Side-chain changes in a nanobody directed at a NifU C-terminal domain

The binder covers a largely helical surface of the NIF system FeS cluster assembly NifU C-terminal domain-containing protein. Nonpolar side chains and an exposed tyrosine lie there, bordered by polar and charged groups. All structures and outcomes described here are computational predictions, untested by experiment.

Target sequence: MSTSEKEATKQKVLNVLEQIRPYLQNDGGDIEFVELTDDMRVNVRLTGACGSCPYSTMTLKNGVEAAVIKAIPEIKSVESV

Starting nanobody: QVQLVESGGGLVQAGDSLRLACAASGITLSLYVMGWFRQAPGKEREYIARILPGNGATYYADSVKGRYTISRDNAKNTAYLQMNSLKPEDTANYYCAADLNFLAGESEEDYNYWGQGTQVTVSS

Structure prediction before any mutation:
């Protein structure tokens, strides 16, 4: 993937994450973008209450990943680091 | 295989209350955005309410706000719609729906899984 295409994809990912953040902040947590890999995986970091709760981690991976992939079909996964 | 099954519909009088249930199998409903929609004869499907995964923030259409309450029992893998102060215009087939996407909202195309519906008829 070219650098221009990767940067465009990254901007779309950031926009999706910004739409999700209010729901996480309402639960006492947050999400931070870490990187978009060359093979189209998104690494994020969960912070606050969301970062330490196993239920919140599973909910975030499933729901965040679904939202990102629906908006950006070329994304393969969203992982928490 | 995923299945959503609504129950609790029936014939009631105006002013009555009714509680609908949506039992899920094949998914863990607490990981999903779960919504209720309704469809009156000859009309398009109308959004009513949704409950988010996690702590279960709830959202309602203006037409039912204050009269309906959506809830979820994670142990029973079941969602509920408590309907109070029912009016004849609430007569419809009521559907539950679910989707993993946190951003699933008020549009029926946001939801991947659907029940078959339960009929609510409110007589004057």
């Amino acid at each position: 993937m070219s650098t221009s295409e990767k940067e465009a994809t990254k901007q779309k990912v950031l926009n999706v994450l910004e739409q999700i953040r209010p729901y996480l902040q309402n639960d006492g947590g947050d999400i931070e973008f870490v990187e978009l890999t060359d093979d189209m995986r998104v690494n994020v970091r969960l912070t606050g209450a969301c970062g330490s709760c196993p239920y919140s981690t599973m909910t975030l991976k499933n729901g965040v990943e679904a939202a990102v992939i629906k908006a950006i079909p070329e994304i393969k996964s969203v992982e928490s680091v | 295989q995923v299945q959503l099954v609504e129950s609790g519909g029936g014939l009631v009088q105006a002013g009555d209350s009714l509680r609908l249930a949506c039992a899920a199998s094949g998914i863990t409903l607490s990981l999903y955005v779960m919504g209720w929609f309704r469809q009156a004869p000859g009309k398009e499907r109308e959004y009513i309410a949704r409950i988010l995964p996690g702590n279960g923030a709830t959202y309602y259409a203006d037409s039912v706000k204050g009269r309906y309450t959506i809830s979820r029992d994670n142990a029973k893998n079941t969602a509920y719609l408590q309907m109070n102060s029912l009016k004849p215009e609430d007569t419809a087939n009521y559907y539950c729906a679910a989707d993993l996407n946190f951003l699933a909202g008020e549009s029926e195309e946001d939801y991947n899984y659907w029940g078959q519906g339960t009929q609510v008829t409110v007589s004057s």

Residues are numbered sequentially along each chain, without an antibody numbering scheme. One side of the site runs from target Gln19 to Asp27, and the other from Thr59 to Lys70. The nanobody meets it with all three CDR loops. Each candidate is compared with the template, the best design up to that point, beginning with the starting nanobody.

1. L31F/L103V. Binder Leu31, in CDR1, rests against target Thr59, while Leu103, in CDR3, lies among target Gln19, Ile20, Tyr23 and Ala67. The candidate comes out behind in the prediction, and the template stays. No reliable binding mode emerges. Valine may be too short to replace leucine, or phenylalanine too bulky beside Thr59.

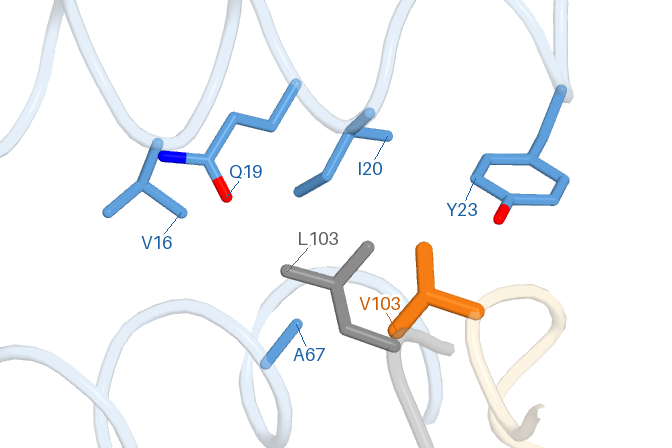
L103V near target Gln19, Ile20, Tyr23 and Ala67, with the old side chain in gray, the new one in orange and target residues in blue. In every panel, a dashed line is a polar contact in that particular model; the description keeps to bonds found in a majority of the models.

2. L52I/L100F. In CDR2, binder Leu52 contacts target Tyr23; in CDR3, Leu100 contacts target Asn62 and Ala66. Computed binding goes down, so both leucines remain. The placement of the nanobody is uncertain, leaving no contacts to interpret. Branching near the backbone at 52 or a rigid ring at 100 could each spoil the fit.

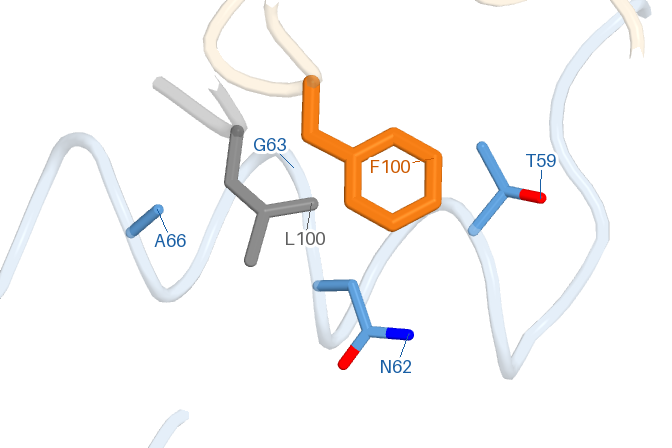
L100F with target Thr59, Asn62, Gly63 and Ala66.

3. L31A/L52M. The binder leucines concerned lie against target Thr59 and Tyr23, respectively. This pair is favored by the calculation and becomes the template. Ala31 only grazes Thr59, while Met52 maintains the packing on Tyr23. Flexible, unbranched methionine may settle more easily against the ring, or the smaller residue at 31 may relieve crowding; their contributions cannot be separated.

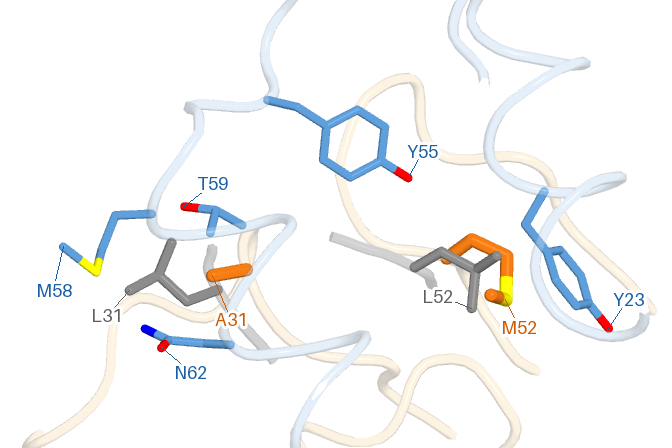
L31A and L52M with target Tyr23, Thr59 and neighboring residues.

4. M52F/N101Q. Binder Met52 leans on target Tyr23, and Asn101 sits over target Ala66 and Ala67. The result is a large predicted loss, and neither change is kept. The complex cannot be modelled with confidence. Glutamine's extra methylene may not fit so close to the helix, although the stiffer side chain at 52 could also be responsible.

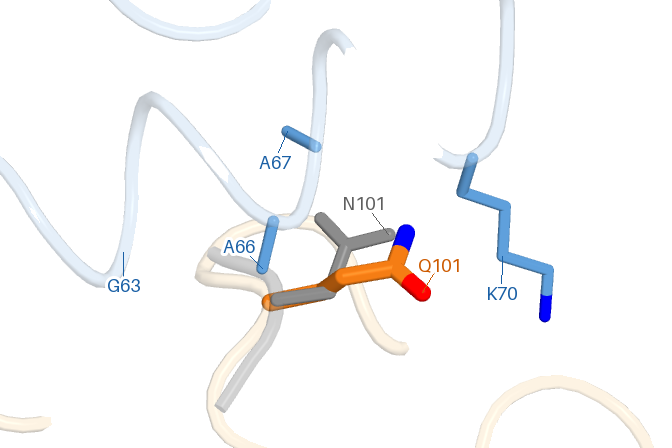
N101Q, superimposed on the earlier design's pose, with target Gly63, Ala66, Ala67 and Lys70.

5. N55G/L100Q. Binder Asn55 packs against target Asp27 and hydrogen-bonds to it, while Leu100 touches target Asn62 and Ala66. Computed binding goes up, and the candidate takes over as template. Gly55 bonds to Asp27 through its backbone, Gln100 lies against Asn62, and binder Ala31 now packs against Thr59. Glycine may let the loop approach the carboxylate more comfortably, and glutamine plausibly suits a polar neighbor, but neither change is tested alone.

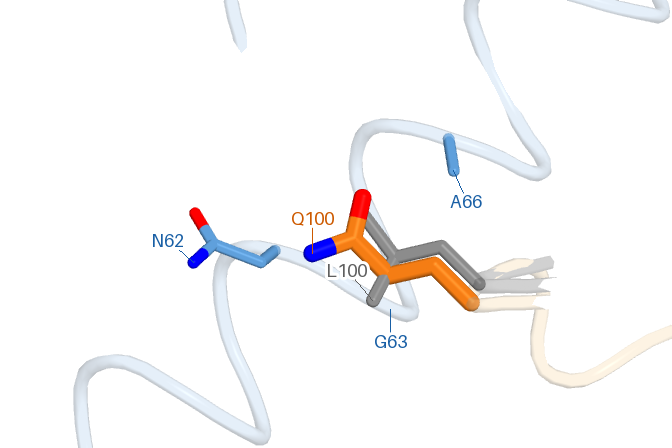
L100Q with target Asn62, Gly63 and Ala66.

6. G55A/L103I. The backbone of binder Gly55 bonds to target Asp27, and Leu103 fills the space between target Gln19, Ile20, Tyr23 and Ala67. The calculation strongly disfavors this candidate, leaving the template in place. No dependable pose is found. A methyl group could constrain the CDR2 turn, while isoleucine, like valine earlier, branches closer to the backbone than leucine and may fit poorly.

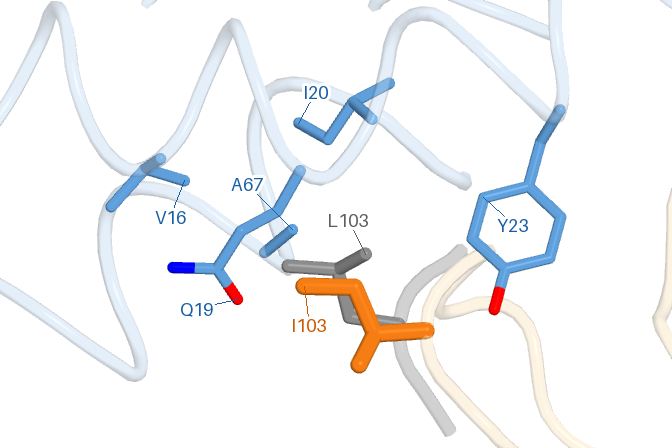
L103I with target Val16, Gln19, Ile20, Tyr23 and Ala67.

7. A31L/F102N. Binder Ala31 contacts target Thr59. Phe102 lies against target Leu24, Leu60, Gly63 and Val64, with a backbone-to-backbone hydrogen bond to Gly63. The pair is predicted to destabilize the complex greatly and is dropped. Its binding geometry is unresolved. Placing an amide in a nonpolar hollow is the likelier cause, since the starting design accommodates Leu31.

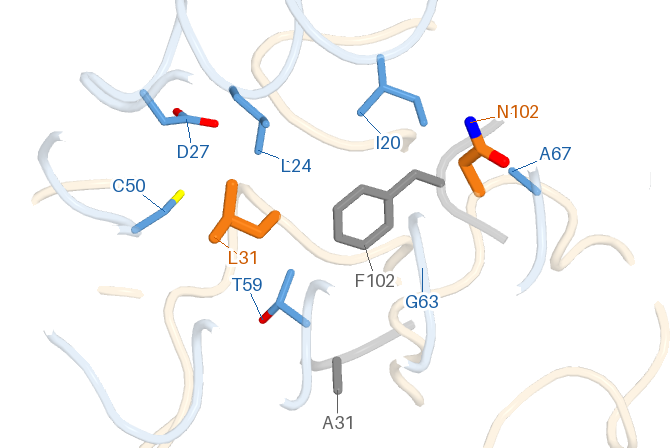
F102N and A31L with target Ile20, Leu24, Thr59, Gly63 and nearby residues.

8. G54R/Q100Y. Binder Gly54 brushes target Asp27, Pro54 and Tyr55, and Gln100 rests on target Asn62. This candidate falls far behind in the prediction, so the template holds. There is no trustworthy arrangement to inspect. Tyrosine is the second aromatic residue at 100 to accompany a loss, but replacing a loop glycine with arginine could be equally disruptive.

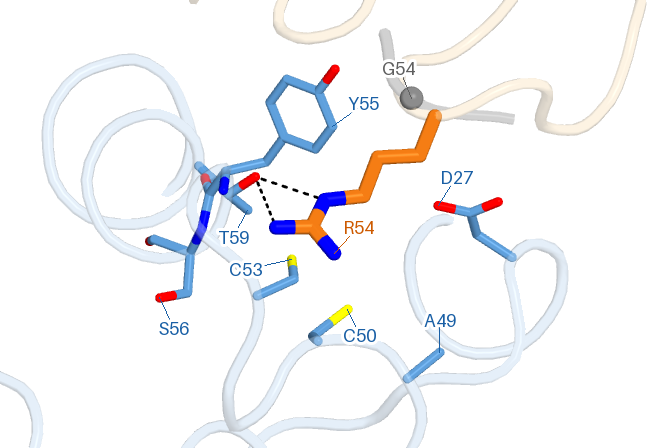
G54R with target Asp27, Tyr55, Ser56, Thr59 and their neighbors.

9. G54R/G56S. Both binder glycines make only glancing contact with the target, each near Asp27. Computed binding drops sharply, and the glycines are retained. Arg54 packs against Asp27 and hydrogen-bonds to target Ser56. The binder's new Ser56 bonds to Asp27 and to the backbone of target Asn26. However, the backbone bond from binder Gly55 to Asp27 disappears, suggesting that the added contacts come at the cost of the turn's preferred shape.

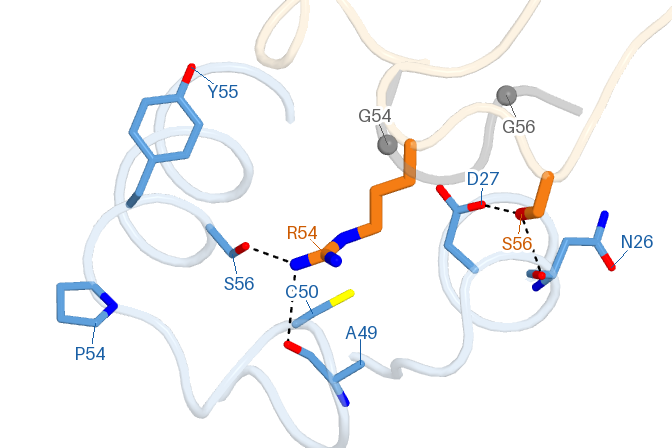
G54R and G56S with target Asn26, Asp27, Ser56 and surrounding residues.

10. L103F/D110G. Binder Leu103 nestles against target Gln19, Ile20, Tyr23 and Ala67, and Asp110 forms a salt bridge with target Lys70. A large predicted loss follows, and the template is unchanged. The model gives no convincing pose. Phenylalanine may overfill the leucine site, while glycine gives up a complementary charge and may loosen CDR3.

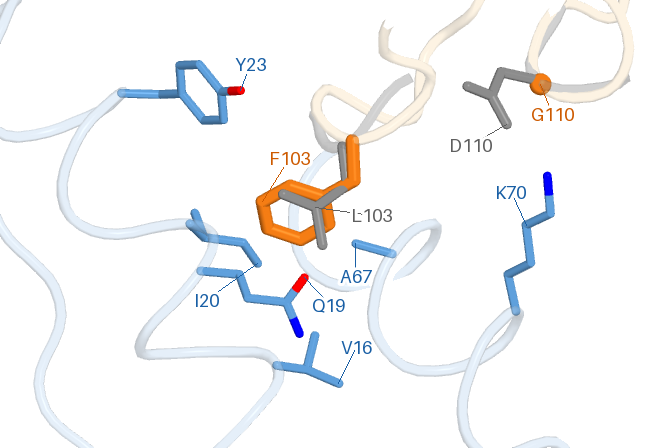
L103F and D110G, overlaid on the earlier design's pose, with target Gln19, Ile20, Tyr23, Ala67 and Lys70.

11. M52W/F102L. Binder Met52 contacts target Tyr23, while Phe102 occupies the hollow lined by target Leu24, Leu60, Gly63 and Val64. The candidate is disfavored by the calculation and set aside. Trp52 spreads across Tyr23, Leu24, Asp27 and Leu60. Leu102 still touches Leu60, Gly63 and Val64, but lacks the Leu24 contact and the backbone bond to Gly63. The indole may intrude on space that CDR3 needs to seat properly.

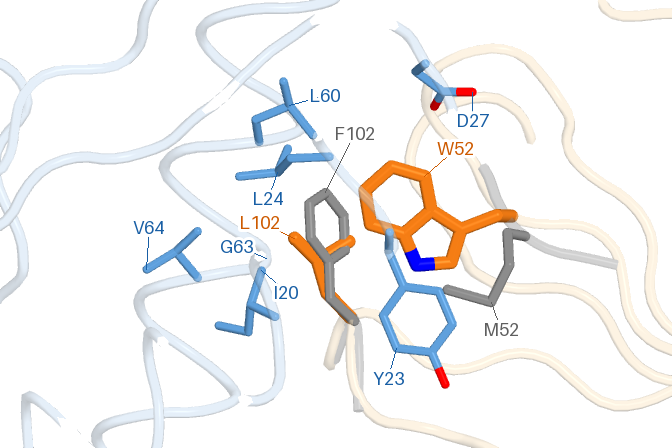
F102L and M52W with target Tyr23, Leu24, Asp27, Leu60, Gly63 and Val64.

12. N101A/F102I. Binder Asn101 covers target Ala66 and Ala67, next to Phe102 in its nonpolar hollow. These changes are predicted to stabilize the complex, and both enter the template. Ala101 keeps the contacts with the two alanines. Ile102 packs against target Ile20, Tyr23 and Gly63 and preserves the backbone bond to Gly63. Target Lys70 gains a salt bridge from binder Asp99 and a backbone hydrogen bond from Asp110. Together, the smaller side chains may let CDR3 sit more snugly on the helix.

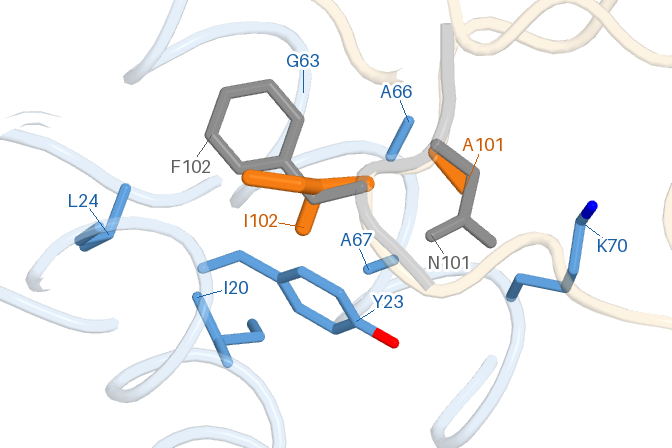
F102I and N101A with target Ile20, Tyr23, Gly63, Ala66, Ala67 and Lys70.

13. G54R/D110W. Binder Gly54 just reaches target Asp27, and Asp110 bonds through its backbone to target Lys70. The prediction puts this candidate far behind, and it is not carried forward. Arg54 forms a salt bridge with Asp27 and packs against target Ser56 and Leu60. Trp110 keeps the backbone bond and adds packing on Lys70. These contacts do not explain the loss; strain in CDR2 or removal of a negative charge near the lysine might.

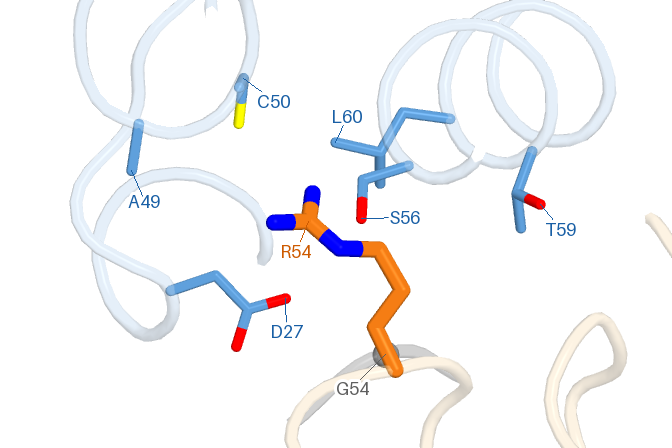
G54R with target Asp27, Ser56, Leu60 and adjacent residues.

14. A101G/I102F. Binder Ala101 contacts target Ala66 and Ala67, and Ile102 contacts target Ile20, Tyr23 and Gly63. Computed binding goes down steeply, so the template stands. Gly101 only skims the helix. Phe102 reaches Ile20, Leu24, Leu60, Gly63 and Val64 but makes no backbone bond to Gly63, and binder Leu103 loses its packing on Tyr23. Because phenylalanine serves in earlier templates, the missing methyl at 101 is a plausible contributor.

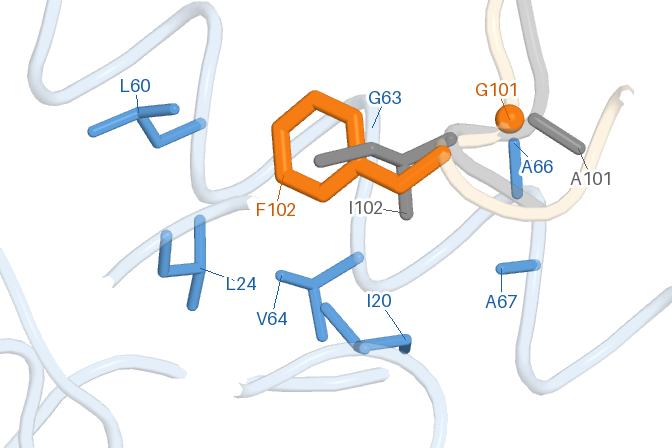
I102F and A101G with target Ile20, Leu24, Leu60, Gly63, Val64, Ala66 and Ala67.

15. P53R/L103I. Binder Pro53 lightly touches target Asp27, while Leu103 retains its place among target Gln19, Ile20, Tyr23 and Ala67. The pair is heavily disfavored by the calculation and discarded. As with every other replacement of Leu103, no well-defined complex results. That pattern suggests a need for leucine's shape, although losing proline could also unsettle CDR2.

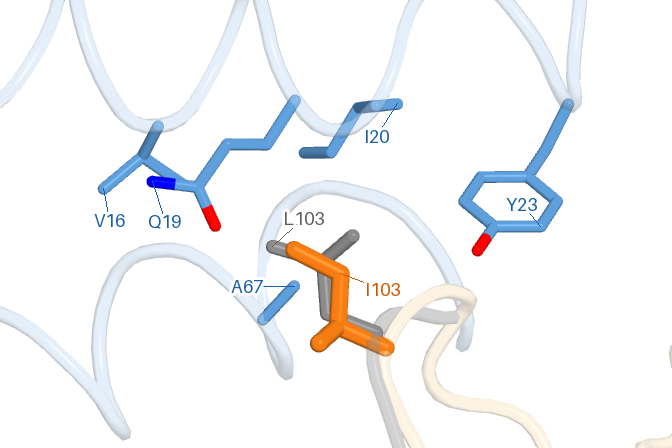
L103I beside target Gln19, Ile20, Tyr23 and Ala67.

16. R50H/A101G. Binder Arg50, in CDR2, hydrogen-bonds to target Tyr23, and Ala101 rests on target Ala66 and Ala67. The outcome is a large predicted loss, and the template is kept. His50 has no persistent target contact, probably because it lacks arginine's reach. Gly101 again makes only faint contact with Gly63, Ala66 and Ala67. Each change thus weakens an existing interaction, and either may account for the result.

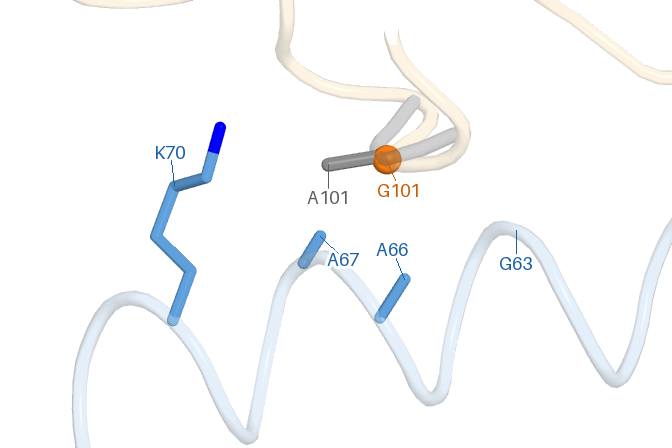
A101G with target Gly63, Ala66, Ala67 and Lys70.

The best design overall is candidate 12, which carries L31A/L52M/N55G/L100Q/N101A/F102I. It comes out far ahead of the starting nanobody in the prediction, and its interface is modelled with confidence.

Final nanobody: QVQLVESGGGLVQAGDSLRLACAASGITLSAYVMGWFRQAPGKEREYIARIMPGGGATYYADSVKGRYTISRDNAKNTAYLQMNSLKPEDTANYYCAADQAILAGESEEDYNYWGQGTQVTVSS

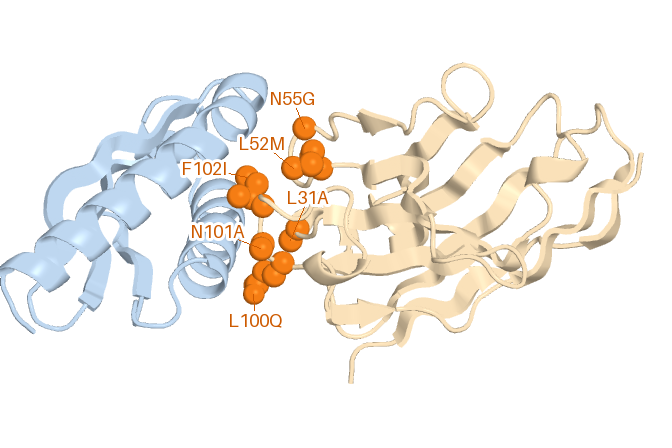
The whole final complex, with the target in pale blue, the binder in pale orange and side chains that differ from the start as orange spheres.

The predictions favor a compact, nonpolar CDR3 tip between the target's helices. This means alanine at binder position 101 against target Ala66 and Ala67, isoleucine at 102 against Ile20, Tyr23 and Gly63, and leucine at 103 against Gln19, Ile20, Tyr23 and Ala67. Target Tyr23 is also held by packing from binder Met52 and Tyr59 and by a hydrogen bond from Arg50. Around this core, the favored design places a small Ala31 on target Thr59, a polar Gln100 on Asn62 and Ala66, the Gly55 backbone on Asp27, and Asp99 and Asp110 by Lys70.

Since every change is made in a pair, the cautions are provisional. The calculations argue against aromatic residues at binder positions 52 and 100, glycine or glutamine at 101, a polar residue at 102, and replacement of Leu103, Arg50 or Asp110. They also favor leaving Pro53 and the glycines at 54 to 56 intact, as larger side chains in this turn accompany predicted losses even when they add hydrogen bonds or a salt bridge.